# Antibody substitutions against a WYL domain-containing protein

The target is a WYL domain-containing protein from Paenibacillaceae, possibly just one domain of it. Its site consists largely of strands, with adjoining loop and helix residues.

Target sequence: MPDKYIGQVIQIIYQDAKGIITKRIIRVWKIVDGKAIAYDFDKKARRPFRVDRILAVRPVGNPYAS

Starting antibody Fv: VH: QVQLQESGPGLVKPSETLSLTCTVSGGSISGGSYSLGWIRQPPGKGLEWIGSIYSGRSTYYNPSLKSRVTISVDTSKNQFSLKMNSMTAADTAVYYCARPGRSYDYSSGKSSLRYFEYWGQGTLVTVSS VL: QSALTQPPSVSGAPGQRVAISCTGSSANIGTGSLVHWYQQLPRTAPKLLIYGNSNRPSGVPDRFSGSQSGTSASLVITGLQPEDEADYFCQSLEFDTIIEVFGTGTKVTVL

Numbering is sequential along each chain. All structures and binding effects are computed, not measured, and may be mistaken. Each design is made from the parent, the best design so far.

1. Heavy-chain S112 has no steady target contact. True or false: S112I would cost the binder some binding. Prediction: True, much binding is lost. No reliable complex emerges, and the contacts do not explain why.

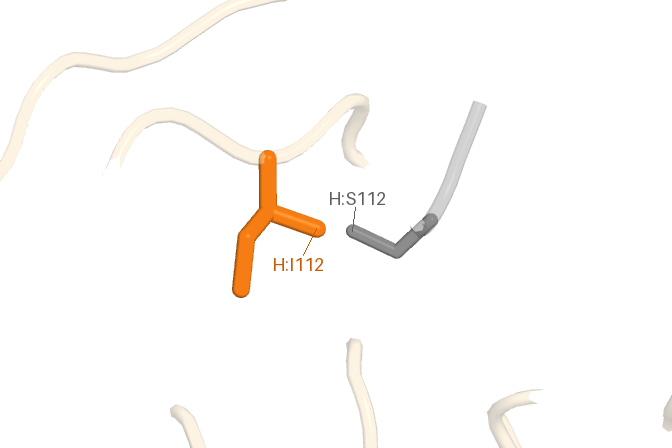
Heavy-chain S112I overlaid on the parent's pose, old side chain gray and new orange, with no target residue (otherwise blue) close enough to draw. Only one of the repeated predictions is pictured each time, with dashes for its possible hydrogen bonds; the text goes by what most predictions agree on, which may be fewer bonds.

2. Heavy-chain Y54, in CDR-H2, rests against target Q15 and G19. After Y54R, does the binder attach better? Prediction: No, it attaches less well. Its placement becomes uncertain; a flat ring probably suits this surface better than a flexible, charged side chain.

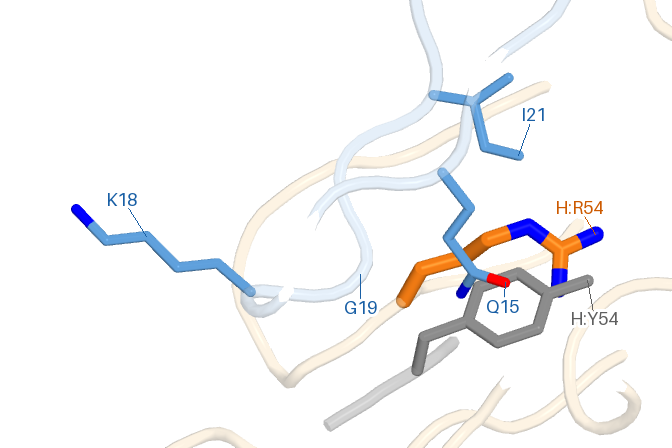
Heavy-chain Y54R with target Q15, K18, G19 and I21.

3. Light-chain L93, in CDR-L3, grazes target I13, L55 and A56. How does L93F alter recognition of the target? Prediction: Recognition worsens. No dependable arrangement is found, perhaps because the ring needs more room than leucine.

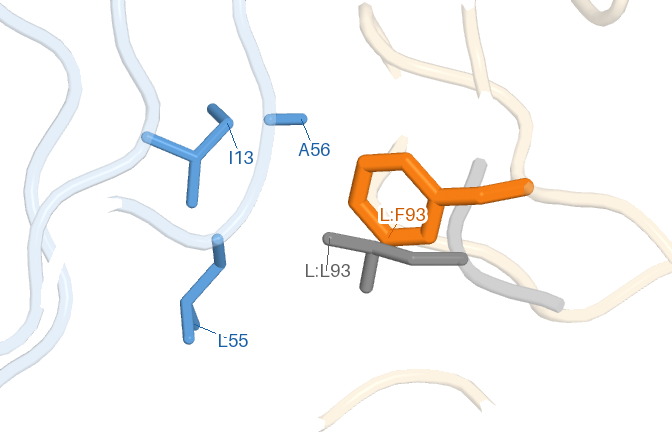
Light-chain L93F with target I13, L55 and A56.

4. Heavy-chain S55 skims target A17, K18 and G19, while light-chain L34 has no steady contact. True or false: heavy-chain S55N/light-chain L34S would cost some binding. Prediction: False; binding is about the same, and the parent stays. The asparagine hydrogen-bonds to the target A17 backbone and meets target K18 and G19, and heavy-chain R57 also reaches that lysine. Added contacts need not bring a net gain.

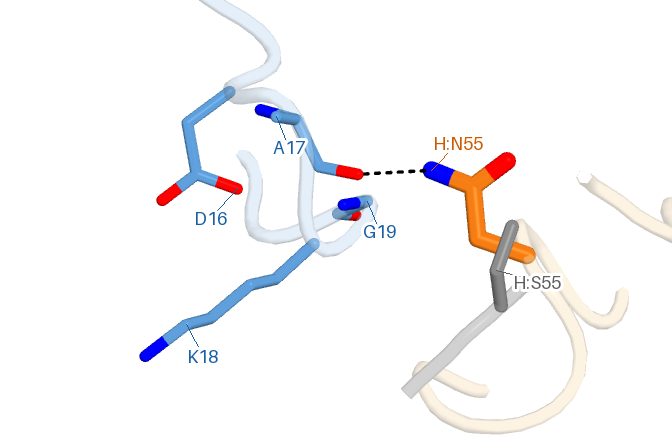
Heavy-chain S55N with target D16, A17, K18 and G19.

5. In CDR-H3, heavy-chain R102 lacks steady contact, heavy-chain K110 brushes target M1, and heavy-chain S111 grazes target D52, I54 and L55. Does R102K/K110F/S111T make the binder attach better? Prediction: No, it attaches less well. The complex is uncertain, and no single substitution can be blamed.

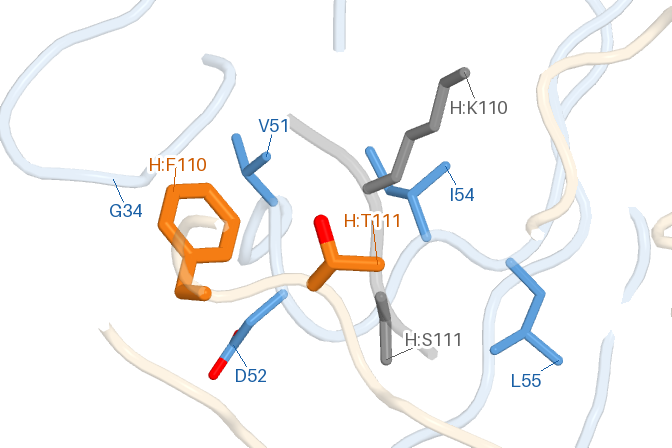
Heavy-chain K110F/S111T overlaid on the parent's pose, with target G34, V51, D52, I54 and L55.

6. Heavy-chain S58 hydrogen-bonds to the target K18 backbone, and light-chain S33 skims target L55 and A56. How does heavy-chain S58N/light-chain S33F alter recognition? Prediction: Recognition worsens. The binder cannot be placed reliably; either larger side chain might crowd a space that serine fits.

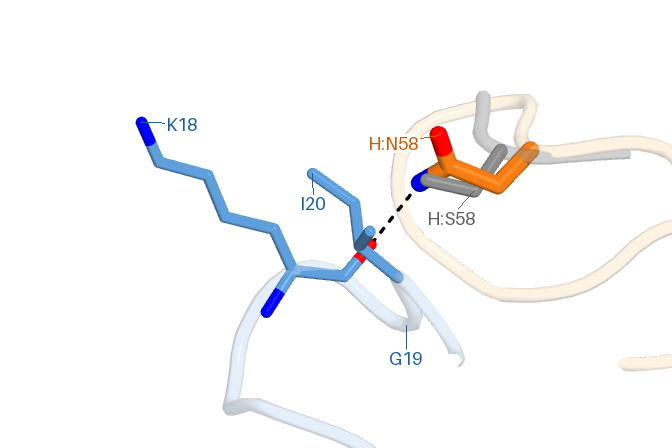
Heavy-chain S58N with target K18, G19 and I20.

7. Heavy-chain K110 brushes target M1, and heavy-chain R114 lies against target L55. Light-chain T31 shares a backbone hydrogen bond with target V57 and contacts target R58. True or false: heavy-chain K110F/R114F with light-chain T31G would cost some binding. Prediction: False; it gains binding and becomes the parent. In a shifted pose, heavy-chain F114 covers target I13, L55 and A56, light-chain G31 bonds through its backbone to target R58, and heavy-chain F110 has no steady contact. Heavy-chain S55 gains a hydrogen bond to target Q15, while heavy-chain Y60 loses its bond to target I21. Phenylalanine plausibly suits the hydrophobic patch better than arginine, though no substitution is tested alone.

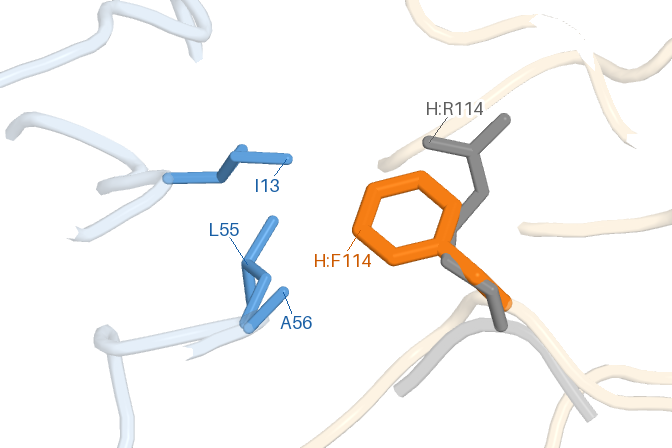
Heavy-chain R114F, with the old binder overlaid on the new pose, beside target I13, L55 and A56.

8. Heavy-chain G109 grazes target P2, while light-chain F95 spans target Q11, I12, I13, K23, A56 and R58. After heavy-chain G109V/light-chain F95I, is attachment better? Prediction: No, it is weaker. The pose moves and valine presses against target P2, but isoleucine keeps only target I13, K23 and R58. Light-chain D96 loses its hydrogen bond and salt bridge. Removing the broad ring is the likely cost.

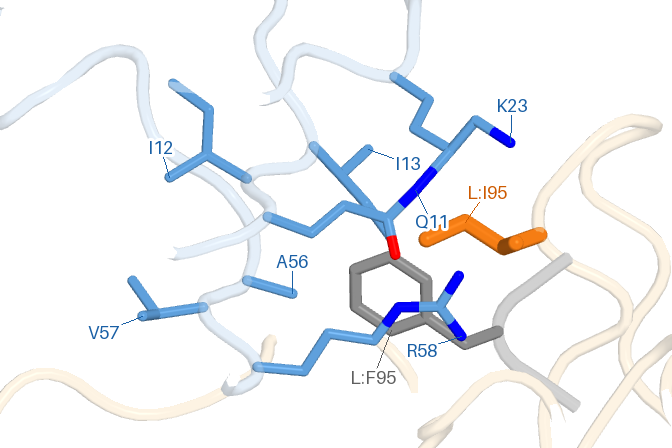
Light-chain F95I with target Q11, I12, I13, K23, A56, V57 and R58.

9. Heavy-chain L113, in CDR-H3, leans on target L55. How does L113G alter recognition? Prediction: Recognition improves, making this the parent. Glycine forms a backbone-to-backbone hydrogen bond with target L55. As the pose shifts, heavy-chain R102 also meets that leucine, and heavy-chain F110 reaches target I10 and I31. Shedding the side chain probably lets the loop settle closer.

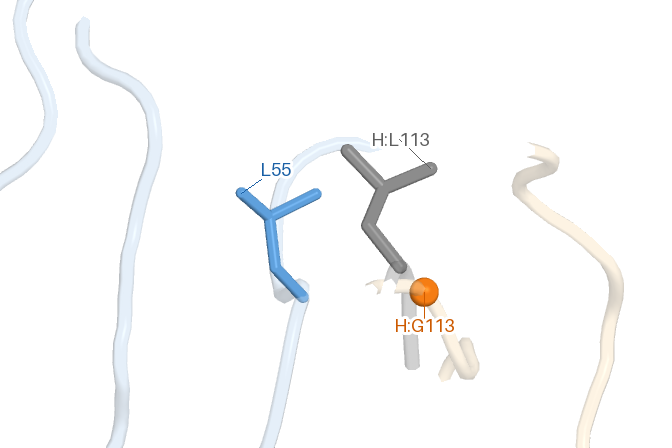
Heavy-chain L113G with target L55.

10. Heavy-chain Y60 now only brushes target I21, and heavy-chain S112 skims target I54 and L55. True or false: Y60V/S112T would cost some binding. Prediction: True, binding is lost. Valine makes no steady contact, and threonine grazes target L55. Heavy-chain S58 gains a hydrogen bond, but heavy-chain R102 leaves target L55 and heavy-chain S111 loses its bond to the target V51 backbone, suggesting a less well seated CDR-H3.

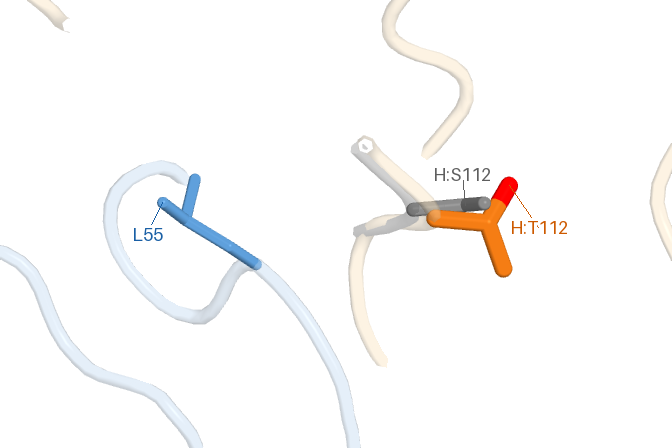
Heavy-chain S112T with target L55.

11. Heavy-chain S55 hydrogen-bonds to target Q15 and contacts target G19. Light-chain D96 bonds through its backbone to target K23 and forms a salt bridge with target R58. Does heavy-chain S55I/light-chain D96Y improve attachment? Prediction: No, the binder attaches far less well. No trustworthy complex forms, possibly because bulkier, less polar residues remove both the serine's hydrogen bond and the charge pair.

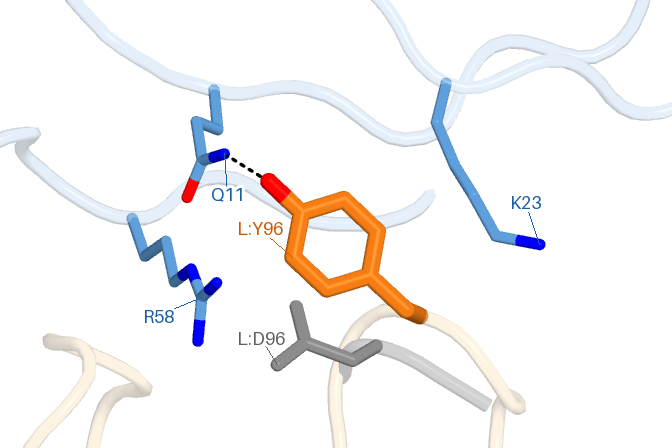
Light-chain D96Y with target Q11, K23 and R58.

12. Heavy-chain S112 skims target I54 and L55, while light-chain S33, in CDR-L1, now lacks steady contact. How does heavy-chain S112I/light-chain S33Q alter recognition? Prediction: Recognition improves, and both substitutions carry forward. Glutamine hydrogen-bonds to the target V57 backbone, while isoleucine only grazes target L55. Heavy-chain S111 gains a backbone bond with target V51, and heavy-chain R57 meets target I20. Glutamine's reach may help, but its share is not isolated. Given design 1, the isoleucine's effect may depend on its surroundings.

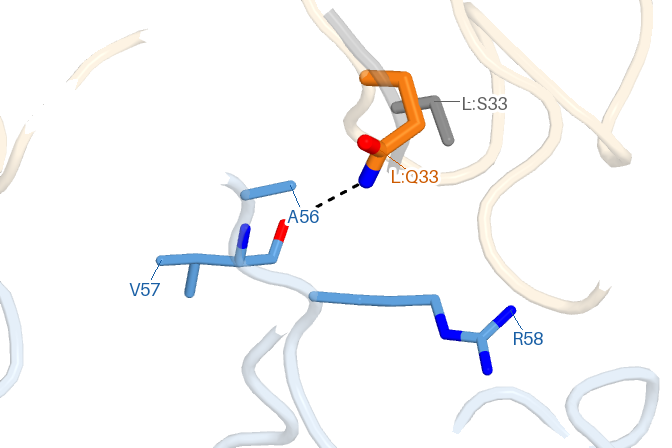
Light-chain S33Q with target A56, V57 and R58.

13. Heavy-chain S33, in CDR-H1, has no steady contact; heavy-chain F110 nestles among target Y5, I10, V51, I54 and V57. True or false: heavy-chain S33R/F110V would cost some binding. Prediction: False; binding is roughly retained, and the parent stays. Valine merely brushes target M1, and arginine sits near the like-charged target R53. The pose shifts, and new contacts from heavy-chain S103, Y104 and Y106 around target V51 and D52 may compensate.

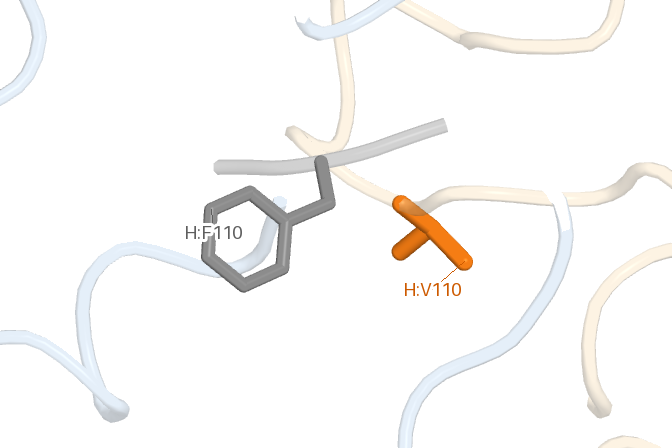
Heavy-chain F110V, with the old binder overlaid on the new pose and no target residue close enough to draw.

14. Heavy-chain S107 grazes target P2 and K4, and light-chain F95 covers target Q11 to I13, K23 and A56 to R58. After heavy-chain S107Y/light-chain F95Q, does the binder attach better? Prediction: No, it attaches much less well. Its position is unresolved. Polar glutamine is probably a poor replacement for the ring, although the tyrosine may also contribute.

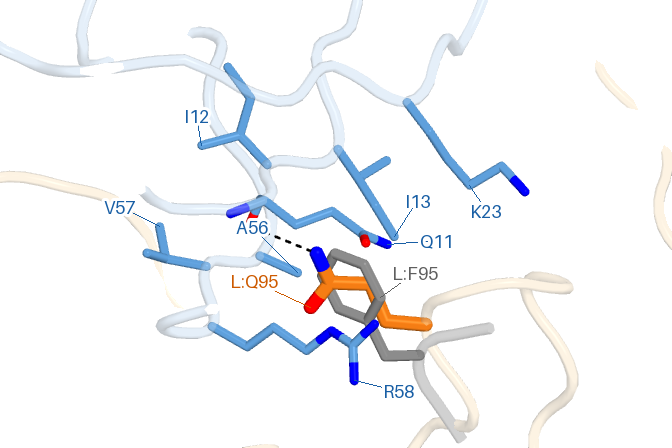
Light-chain F95Q with target Q11, I12, I13, K23, A56, V57 and R58.

15. Heavy-chain R102 hydrogen-bonds to target Q15 and the target D52 backbone and rests on target L55. Heavy-chain Y106 and G109 brush target P2, the glycine also target V51. How does R102P/Y106H/G109W alter recognition? Prediction: Recognition worsens. Tryptophan reaches target Y5 and I31 in a shifted pose, but proline and histidine make no steady contact, and heavy-chain F110 leaves target I10 and V51. These losses seem to outweigh the new packing.

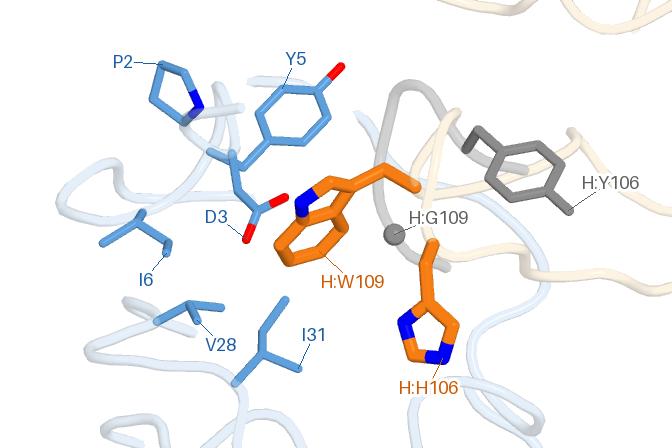
Heavy-chain Y106H/G109W with target P2, D3, Y5, I6, V28 and I31.

16. Light-chain F95 covers target Q11 to I13, K23 and A56 to R58, and its backbone bonds to that lysine. True or false: F95I alone would cost some binding. Prediction: True, the loss is large. Isoleucine gives up target I12 and K23, and heavy-chain contacts with target Y5, I10 and I20 also go. The ring likely helps seat the whole antibody in a way a smaller, branched hydrophobic residue cannot.

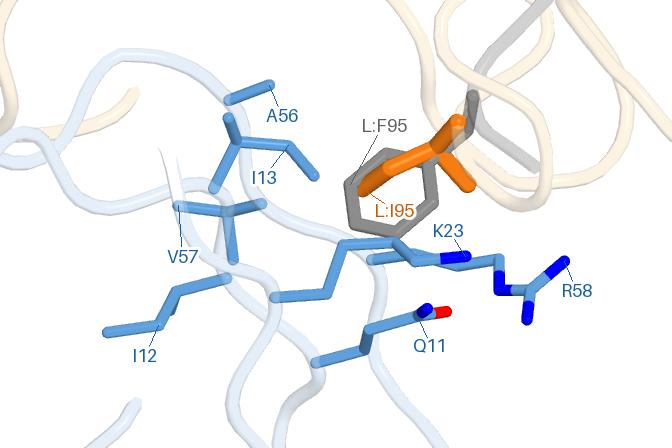
Light-chain F95I with target Q11, I12, I13, K23, A56, V57 and R58.

Design 12 is the best overall, carrying heavy-chain K110F/S112I/L113G/R114F and light-chain T31G/S33Q. It is predicted to bind far better than the start, with moderate confidence in the modelled interface.

Final sequence: VH: QVQLQESGPGLVKPSETLSLTCTVSGGSISGGSYSLGWIRQPPGKGLEWIGSIYSGRSTYYNPSLKSRVTISVDTSKNQFSLKMNSMTAADTAVYYCARPGRSYDYSSGFSIGFYFEYWGQGTLVTVSS VL: QSALTQPPSVSGAPGQRVAISCTGSSANIGGGQLVHWYQQLPRTAPKLLIYGNSNRPSGVPDRFSGSQSGTSASLVITGLQPEDEADYFCQSLEFDTIIEVFGTGTKVTVL

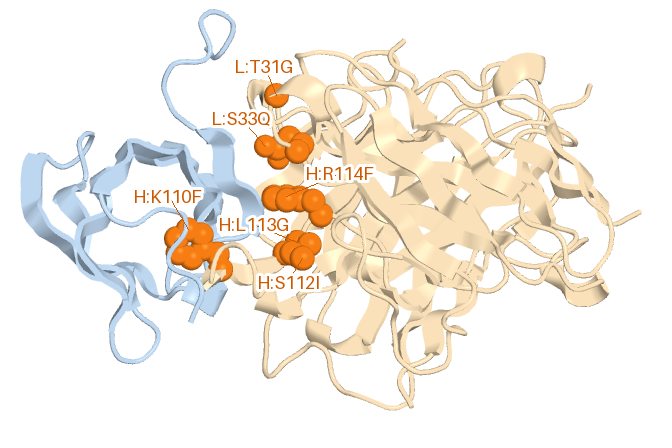
The final complex, target pale blue and binder pale orange, with side chains that differ from the start as orange spheres.

The predictions most clearly favor phenylalanine at light-chain 95, spread across the target's strands, and glycine at heavy-chain 113, pairing with the target L55 backbone. They also prefer tyrosine to arginine at heavy-chain 54 and leucine to phenylalanine at light-chain 93.

Combined substitutions give less direct support to an aromatic residue at heavy-chain 114 over target I13, L55 and A56, an acid at light-chain 96 facing target R58, and hydrogen bonding from heavy-chain S55, heavy-chain R102 and light-chain Q33. Heavy-chain F110 fills a hydrophobic patch but appears replaceable when other contacts compensate. The predictions argue against replacing the light-chain F95 ring, or adding bulk at the expense of established polar contacts.